# Reading a binding site on an EVE domain, one swap at a time

A tryptophan on a helix is the landmark of this site. Around it lie a few greasy residues, a proline-bearing loop and several arginines, so a binder here meets both oily surface and positive charge. The target is an EVE domain-containing protein from Alphaproteobacteria; EVE domains are best known for links to the recognition of modified bases in nucleic acids.

Target sequence: MTTRYWIGVASRDHVKAAESGGFCQFRHGRTAPIRRLSTGDGVVYYSPRERMGEGAYVRAFTAIGEIRSGTAYHAEQSACFDPWRRDVDYRSANDAPIAPLLGQLSFVRENPNWGLLMRQGFFEITQTDFDAIAKAMGKRPPSPAGGVE

The landmark is Trp114. Gly115, Leu116, Met118 and Arg119 follow it in the helical part of the site, Leu102 lies on another helical stretch, and Pro112 sits in a loop. Arg49, Tyr57 and Arg59 belong to the other side of the site, with Val9 and Ala10 on a strand nearby.

The binder is a 94-residue minibinder.

Starting binder sequence: MEFIDLTEKQKEFFKKLAKKYGLEYVEVEPDMVAFVVIKKGKRYHVVFNPDFGAVSLADDKGNGLAVLPADGDDEKEVEKRLKIILKIIEILNK

Structure prediction before any mutation:
Amino acid sequence: MTTRYWIGVASRDHVKAAESGGFCQFRHGRTAPIRRLSTGDGVVYYSPRERMGEGAYVRAFTAIGEIRSGTAYHAEQSACFDPWRRDVDYRSANDAPIAPLLGQLSFVRENPNWGLLMRQGFFEITQTDFDAIAKAMGKRPPSPAGGVE
Amino acid sequence: MEFIDLTEKQKEFFKKLAKKYGLEYVEVEPDMVAFVVIKKGKRYHVVFNPDFGAVSLADDKGNGLAVLPADGDDEKEVEKRLKIILKIIEILNK
């Protein structure tokens, strides 16, 4: 069984809310991205801006973690919005600007349309790319004994 | 929704920039524009996406040839990066 790695795209304020709530959601709460996730998969968020519609540029990876055991669930976020979610064990990490990584990331180098890929808001990446992003975020490795409890 | 459409001011900047360098302007998505560059009969696409702070160069066969950081709100930086990309195209055609 192979661990998979994913990028999601959301404004930084939404990423921080998801991080605080211990969950992820992608592509405006659609089911399909969530159904592709398996326990232990790596997820990282990229944020173009601080807020939707008006925020200053961030242009950075802003949260990173692993999919927690459990199932996809439907959340009621507002009267007209019930996103699909999975829970995430988020790492302690710093924002990492994408600019220094552009030449290193294979999904950028191998795809001339990588900007359109990012615009889709959810896509799979290699472990090598995920690890490069994690290193740039200053993320300590998950504790091997963290799941003792 | 995570992406902000280009403002009319930003679109006018990119249109003026394309005109300054004699390039075709194309809107790829509401937040993403490209210039078409023809050199010695070969077609190149220079793609700007301000929300990722990058400019990419591709040929007409789908090969990605270069990617550079470019702050989409910094007009001087954008033009500076375009000049670098145009120089790359010149070199590829020597």

Every structure and every binding outcome described here is computed from modeled complexes, not measured. Whether any of these designs binds in reality is unknown. The starting design is the first reference, and the model finds no reliable placement for it on the target, so its contacts can't be described.

## The N-terminal stretch and the binder's loops

The first variant is F3L/V67L, one swap in the N-terminal loop and one on the binder's fifth strand. It is predicted to diminish binding, and the reference stays as it was. Both swaps exchange one greasy side chain for another, with leucine giving up the aromatic ring of Phe3. Neither the reference nor the variant has a dependable pose, so the contacts can't explain the drop or divide it between the two positions.

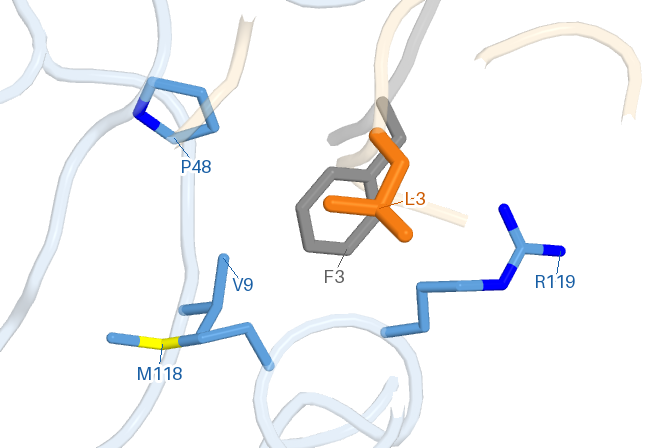
Close-up of the F3L swap near target residues Val9, Pro48, Met118 and Arg119, with the old side chain in gray, the new one in orange and the target in blue. Dashes in these pictures mark polar contacts in a single prediction; the text follows the consensus of the predictions, so the two can differ.

Next comes E2M/D31Q, which removes a negative charge from each of two loop positions. Predicted binding is about the same, and the reference is kept. Without a trustworthy placement before or after, this says little about what either acid might do once the binder is properly seated.

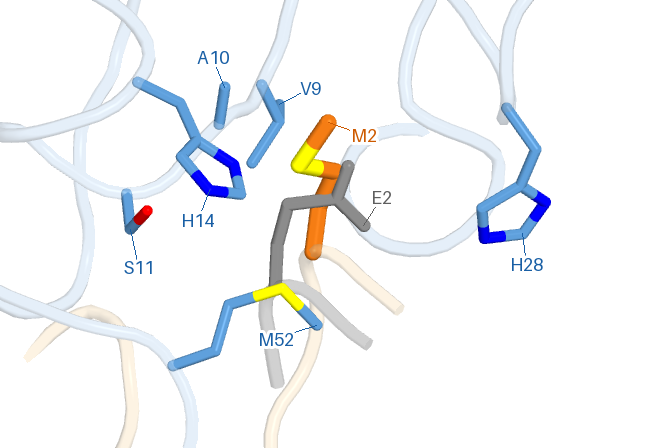
Close-up of the E2M swap, with target residues Val9, Ala10, Ser11, His14, His28 and Met52 drawn.

The M1S/D51S variant puts a small polar serine at the very start of the chain and another in a loop before the fourth strand. It is predicted to boost binding by a large margin, and both swaps carry forward as the new reference. A well-defined interface now appears. Binder Ser1 pairs backbone to backbone with the target's Gly53, and the backbone of binder Ser51 hydrogen-bonds to Tyr46. Losing the negative charge at position 51 may help, but the two swaps arrive together and neither can claim the gain.

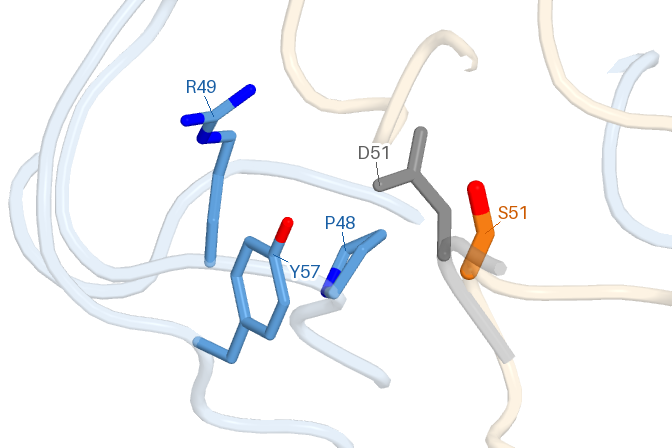
Close-up of the D51S swap, with target residues Pro48, Arg49 and Tyr57 drawn.

## The Trp114 face and the Pro112 edge

The variant S1D/F52W changes the new N-terminal serine to an acid and enlarges an aromatic residue in the loop beside Ser51. It is predicted to diminish binding severely, so the reference stands. In the reference, Phe52 lies against the target's Tyr46, Trp114 and Met118, while Ser1 holds its backbone pairing with Gly53. In the variant the model loses its grip on the pose altogether. Tryptophan is bulkier than phenylalanine and may not fit, though the aspartate could equally be responsible.

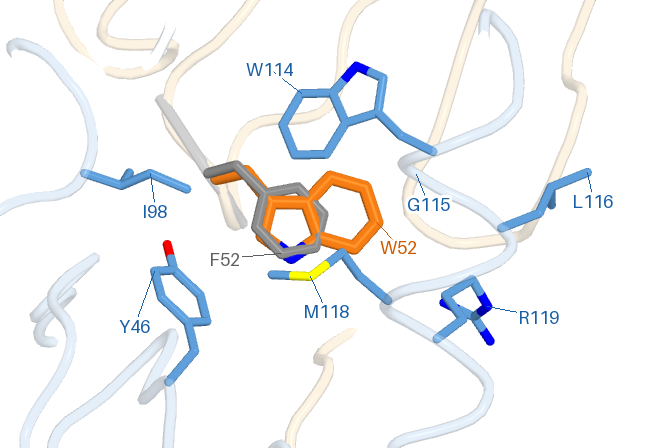
Close-up of the F52W swap, with target residues Tyr46, Ile98, Trp114, Gly115, Leu116, Met118 and Arg119 drawn.

G64D gives a loop glycine a charged side chain. Binding is predicted to diminish greatly, and the reference is unchanged. Gly64 only grazes the target's Arg109 and Pro112, and after the swap no reliable pose remains. An acid near an arginine might have been expected to help on charge alone, so the contacts don't account for this loss. What the variant does show is that a position with slight contact can still be sensitive.

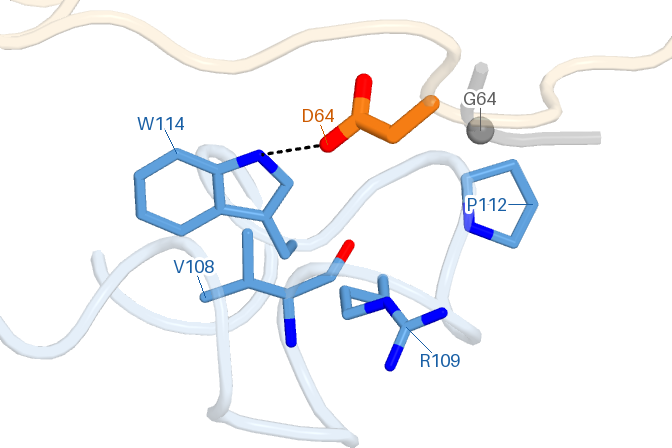
Close-up of the G64D swap, with target residues Val108, Arg109, Pro112 and Trp114 drawn.

## The N-terminal loop against Val9 and Tyr57

F3E/D73E replaces the aromatic residue at position 3 with an acid and lengthens the acid at position 73. This variant is predicted to diminish binding by a wide margin and is not carried forward. Phe3 nestles against the target's Val9, Pro48, Met118 and Arg119, and its backbone hydrogen-bonds to Arg49; Asp73 makes only light contact with Tyr57. With both swaps in place the pose dissolves. Putting a charge where Phe3 meets greasy neighbors is a likely cost, but D73E is present too and can't be cleared.

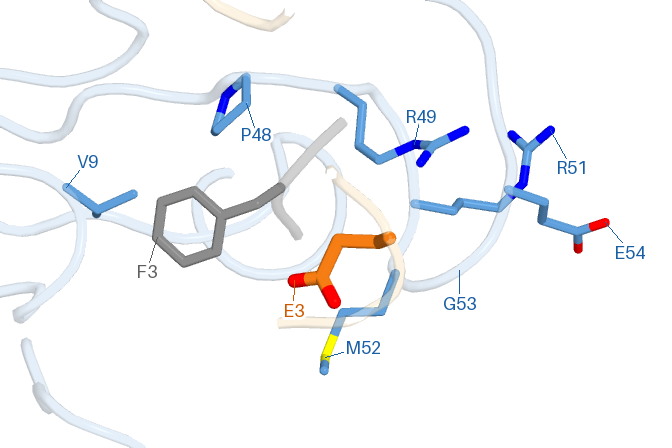
Close-up of the F3E swap, laid onto the earlier design's pose, with target residues Pro48, Arg49 and Met52 among those drawn.

One position along, I4V trims a single greasy side chain. It is predicted to diminish binding, and the reference keeps its isoleucine. Ile4 rests on the target's Pro48, Tyr57 and Arg59. Val4 still reaches Tyr57 and now leans on Arg49, but it gives up Pro48 and Arg59. The backbone of Ser1 also picks up a hydrogen bond to Arg49, which evidently doesn't make up the difference. The likely reason is size: valine offers less greasy surface to share.

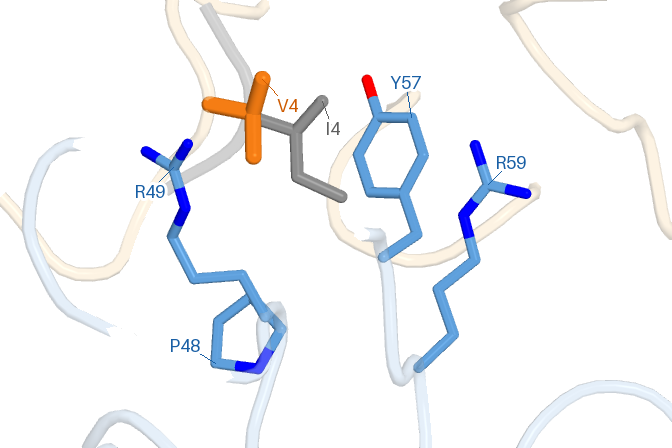
Close-up of the I4V swap, with target residues Pro48, Arg49, Tyr57 and Arg59 drawn.

## Between Leu102 and Pro112

The A54Y/D73F variant places aromatic rings at two positions, one on the fourth strand and one in a loop. A large drop in binding is predicted, and the reference holds. Ala54 sits snugly against the target's Leu102 and Trp114, and Asp73 brushes Tyr57. No dependable pose survives the change. Tyrosine is far larger than alanine and may crowd a close contact, although the loss of the acid at position 73 is a second possible cause.

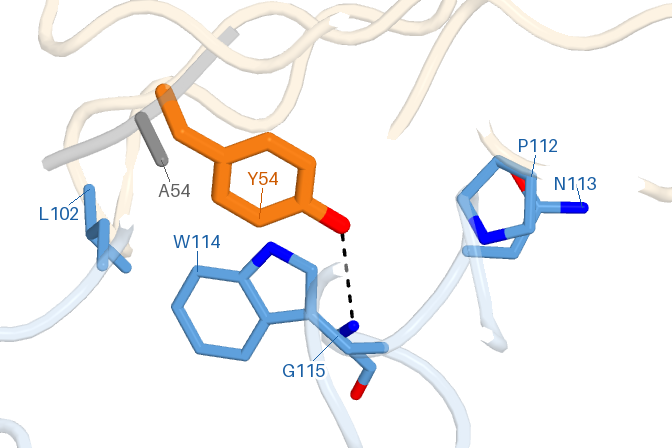
Close-up of the A54Y swap, with target residues Leu102, Pro112, Asn113, Trp114 and Gly115 drawn.

With G62I, a loop glycine gains a greasy, branched side chain. This is predicted to diminish binding, so Gly62 stays. Curiously, the contacts look richer: Ile62 presses against the target's Pro112, where the glycine made only passing contact, and binder Asp73 gains a hydrogen bond to Tyr57. Nothing in the interface explains the drop. It is a useful reminder that added contact and better predicted binding aren't the same thing.

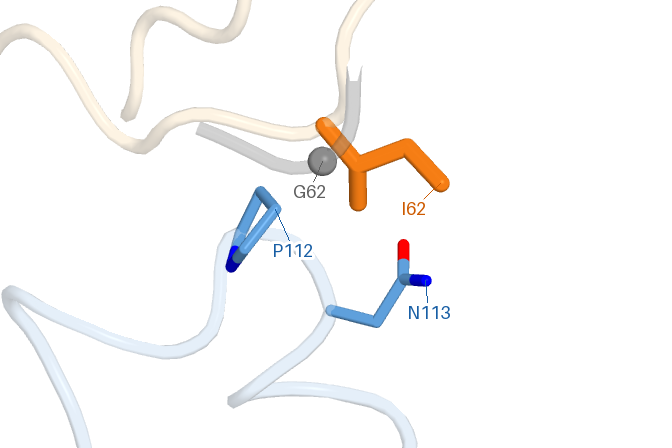
Close-up of the G62I swap, with target residues Pro112 and Asn113 drawn.

## The loop facing Tyr46 and Arg59

V28I/F52G slightly enlarges a residue on the first strand and strips the aromatic side chain from position 52. The variant is predicted to boost binding, and both swaps join the reference. Position 28 changes little, touching the target's Leu116 lightly before and after. At position 52, the firm contacts of Phe52 with Tyr46, Trp114 and Met118 give way to faint ones from Gly52 with Tyr46, Ile98, Leu102 and Trp114. Elsewhere, binder Asp5 forms a salt bridge with Arg119, Ser51 settles against Pro48, and Pro69 meets Leu102. Removing bulk at position 52 may let these neighbors come closer, but the paired swap keeps that an inference.

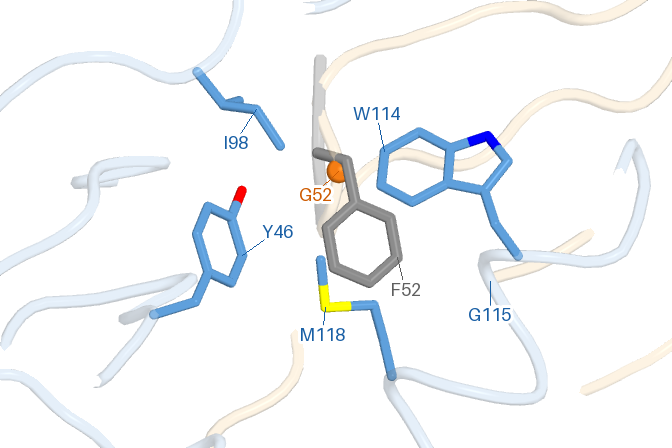
Close-up of the F52G swap, with target residues Tyr46, Ile98, Trp114, Gly115 and Met118 drawn.

P50Q then swaps a loop proline for a polar glutamine. It too is predicted to boost binding, and Gln50 becomes part of the reference. The backbone of residue 50 hydrogen-bonds to the target's Arg59 in both versions. The glutamine adds side-chain hydrogen bonds to Tyr57 and Arg59, and Ile4 gains contact with Arg49. Here a single swap is isolated, and the chemistry is plausible: an amide can hydrogen-bond with these polar groups, whereas proline's side chain can't.

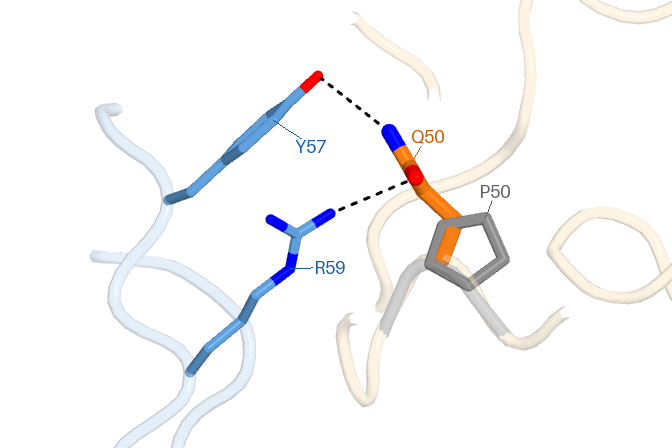
Close-up of the P50Q swap, with target residues Tyr57 and Arg59 drawn.

## The corner at Ala10 and Ser11

In E2A/L68M, an acid near the N-terminus becomes a small neutral residue, and a leucine on the fifth strand becomes methionine. The variant is predicted to diminish binding sharply and is set aside. Glu2 lies along the target's Ala10 and Ser11, but Ala2 makes only slight contact with Ala99. Leu68's light touch on Leu102 is lost with methionine, and the backbone hydrogen bond from Phe3 to Arg49 disappears. Alanine's shorter side chain may fail to hold this corner, though L68M shares the blame.

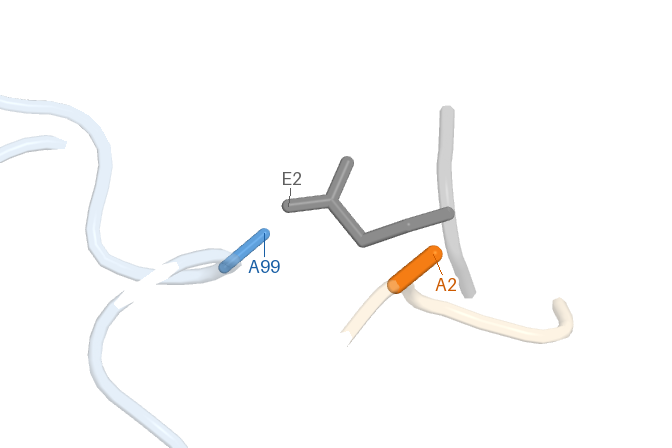
Close-up of the E2A swap, with the old binder laid onto the new pose and target residue Ala99 drawn.

E2M tests position 2 alone, with a neutral side chain much longer than alanine. It is again predicted to diminish binding by a large amount, and Glu2 is retained. The binder adopts a different pose, in which Met2 just reaches Ala99 and no longer meets Ala10 or Ser11. Since the longer methionine fares badly as well, length alone doesn't seem to be enough; the acid's charge or polarity probably matters. The same swap made little difference in the starting design, but there it came with D31Q and no reliable pose.

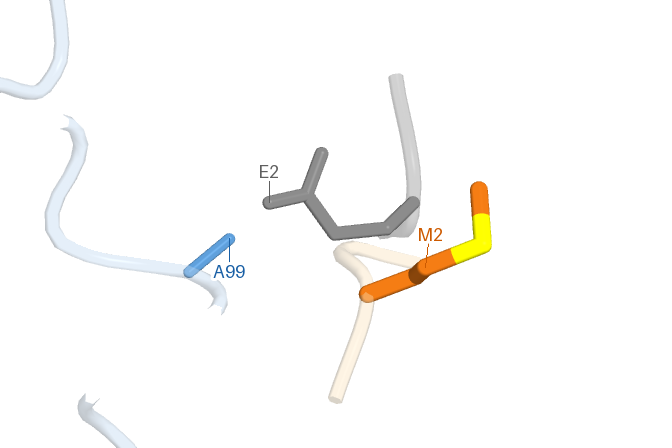
Close-up of the E2M swap, with the old binder laid onto the new pose and target residue Ala99 drawn.

## The Leu102 patch and the Arg119 clasp

A54V/P69V puts valine at two strand positions that face Leu102. Binding is predicted to diminish, and the reference remains. Val54 keeps the contact with the target's Leu102 and adds Trp114, while Val69 has a weaker hold on Leu102 than Pro69 did and grazes Ala99. Pro30 of the binder gains contact with Arg119, but Gln50 loses its side-chain hydrogen bond to Arg59. That lost polar contact may contribute, and the pair can't be separated.

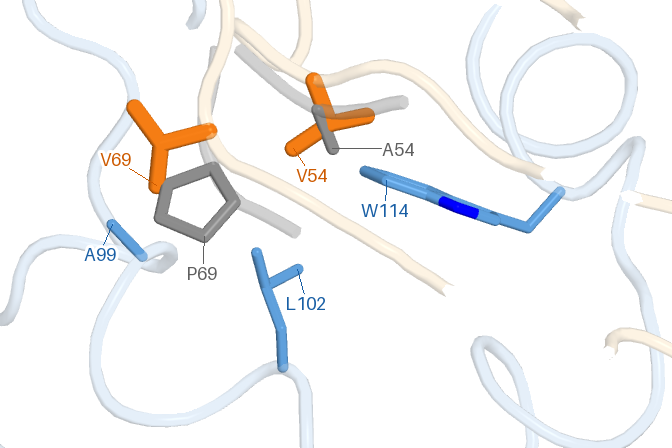
Close-up of the A54V/P69V swaps, with target residues Ala99, Leu102 and Trp114 drawn.

D31N makes about the smallest change available to a loop acid, removing its charge while nearly preserving its size. It is predicted to diminish binding greatly, and Asp31 stays. In the reference, Asp31 lies against the target's Arg119 and forms a salt bridge with it. Asn31 instead skims Arg59. Binder Glu29 loses both its contact and its own salt bridge with Arg119, and Ile4 comes away from Arg49. Loss of the negative charge opposite an arginine is the natural explanation.

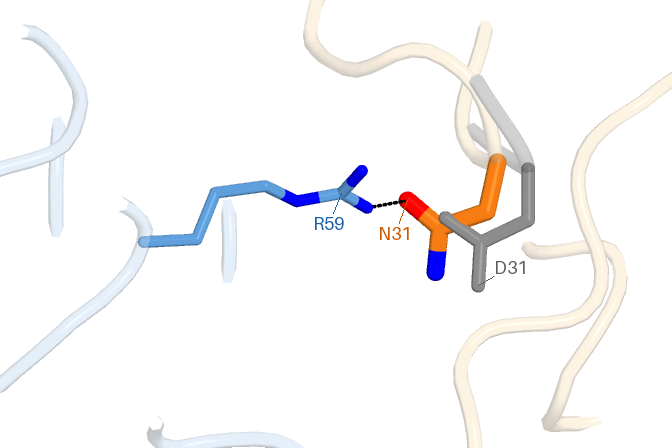
Close-up of the D31N swap, with the old binder laid onto the new pose and target residue Arg59 drawn.

## The fourth strand beside Arg59

G53N/L57V alters two positions on the binder's fourth strand. Predicted binding is essentially unchanged, so the reference is kept. Asn53 rests on the target's Arg59, which Gly53 only skimmed along with Leu102, while Val57 loses Leu57's faint contact with Pro112. Met32 gains Arg119, Ala54 gains Trp114, and Ser56 trades contact with Pro112 for a hydrogen bond to Trp114. Gains and losses appear to balance.

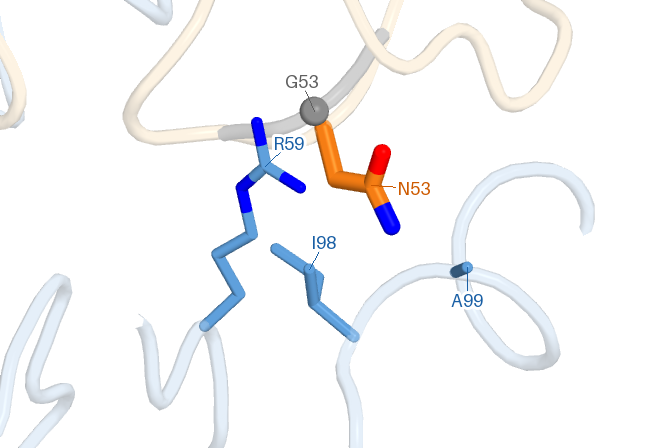
Close-up of the G53N swap, with target residues Arg59, Ile98 and Ala99 drawn.

S1D/G53A returns to the N-terminus with an acid and gives binder residue 53 a small methyl group. It is predicted to diminish binding, and neither swap is adopted. Asp1 keeps the backbone pairing with the target's Gly53, and Ala53 rests on Arg59. Ala54 and Ser56 again engage Trp114, with Ser56 leaving Pro112. This time, however, Ile4 loses Arg49 and Met32 loses Leu116. Those lost greasy contacts may underlie the drop, but the swap responsible isn't isolated.

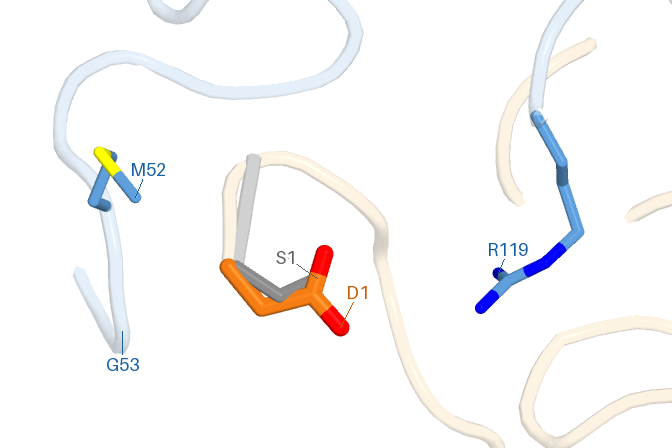
Close-up of the S1D swap, with target residues Met52, Gly53 and Arg119 drawn.

## The design that emerges

The best design is the reference that carries M1S, D51S, V28I, F52G and P50Q. It is predicted to bind far better than the starting design, through a well-defined modeled interface.

Final binder sequence: SEFIDLTEKQKEFFKKLAKKYGLEYVEIEPDMVAFVVIKKGKRYHVVFNQSGGAVSLADDKGNGLAVLPADGDDEKEVEKRLKIILKIIEILNK

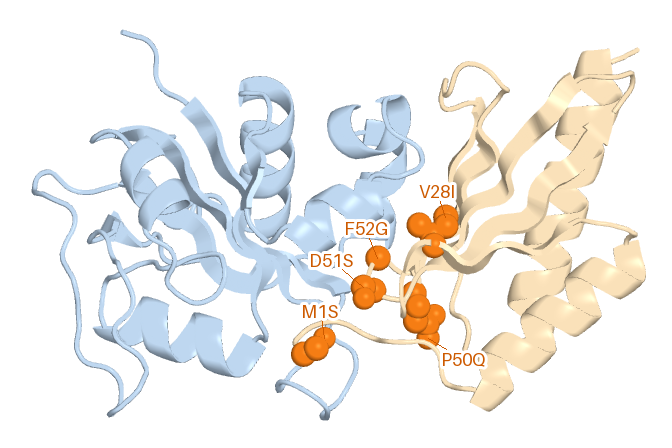
The whole final complex, with the target in pale blue, the binder in pale orange and the side chains that differ from the start shown as orange spheres.

## What this target wants from a binder

The predictions favor negative charge facing Arg119. Asp5, Glu29 and Asp31 all form salt bridges with it in the final model, and neutralizing Asp31 alone is costly. Glu2, beside Ala10 and Ser11, also looks worth keeping as an acid. Asp71 pairs with Arg59 in the final model, though no variant tests it.

Greasy side chains suit the N-terminal loop at positions 3 and 4. Isoleucine is favored over valine at position 4. Phenylalanine is the best residue tried at position 3, though both of its replacements came with a second swap. At position 50, glutamine is favored over proline, with its side chain reaching Tyr57 and Arg59.

Near Leu102 and Trp114, the predictions lean toward compact residues: glycine at 52 and alanine at 54. Tryptophan at 52, and tyrosine or valine at 54, all appear in weaker variants, but always alongside another swap. Glycines 62 and 64 are best left alone, as each single replacement is predicted to hurt. Serine at position 1 is a reasonable choice, since aspartate there twice accompanies a loss, again never on its own.

What to avoid, then, is neutralizing the acids at positions 2 and 31, adding bulk around Trp114, and filling glycine positions merely to gain contact.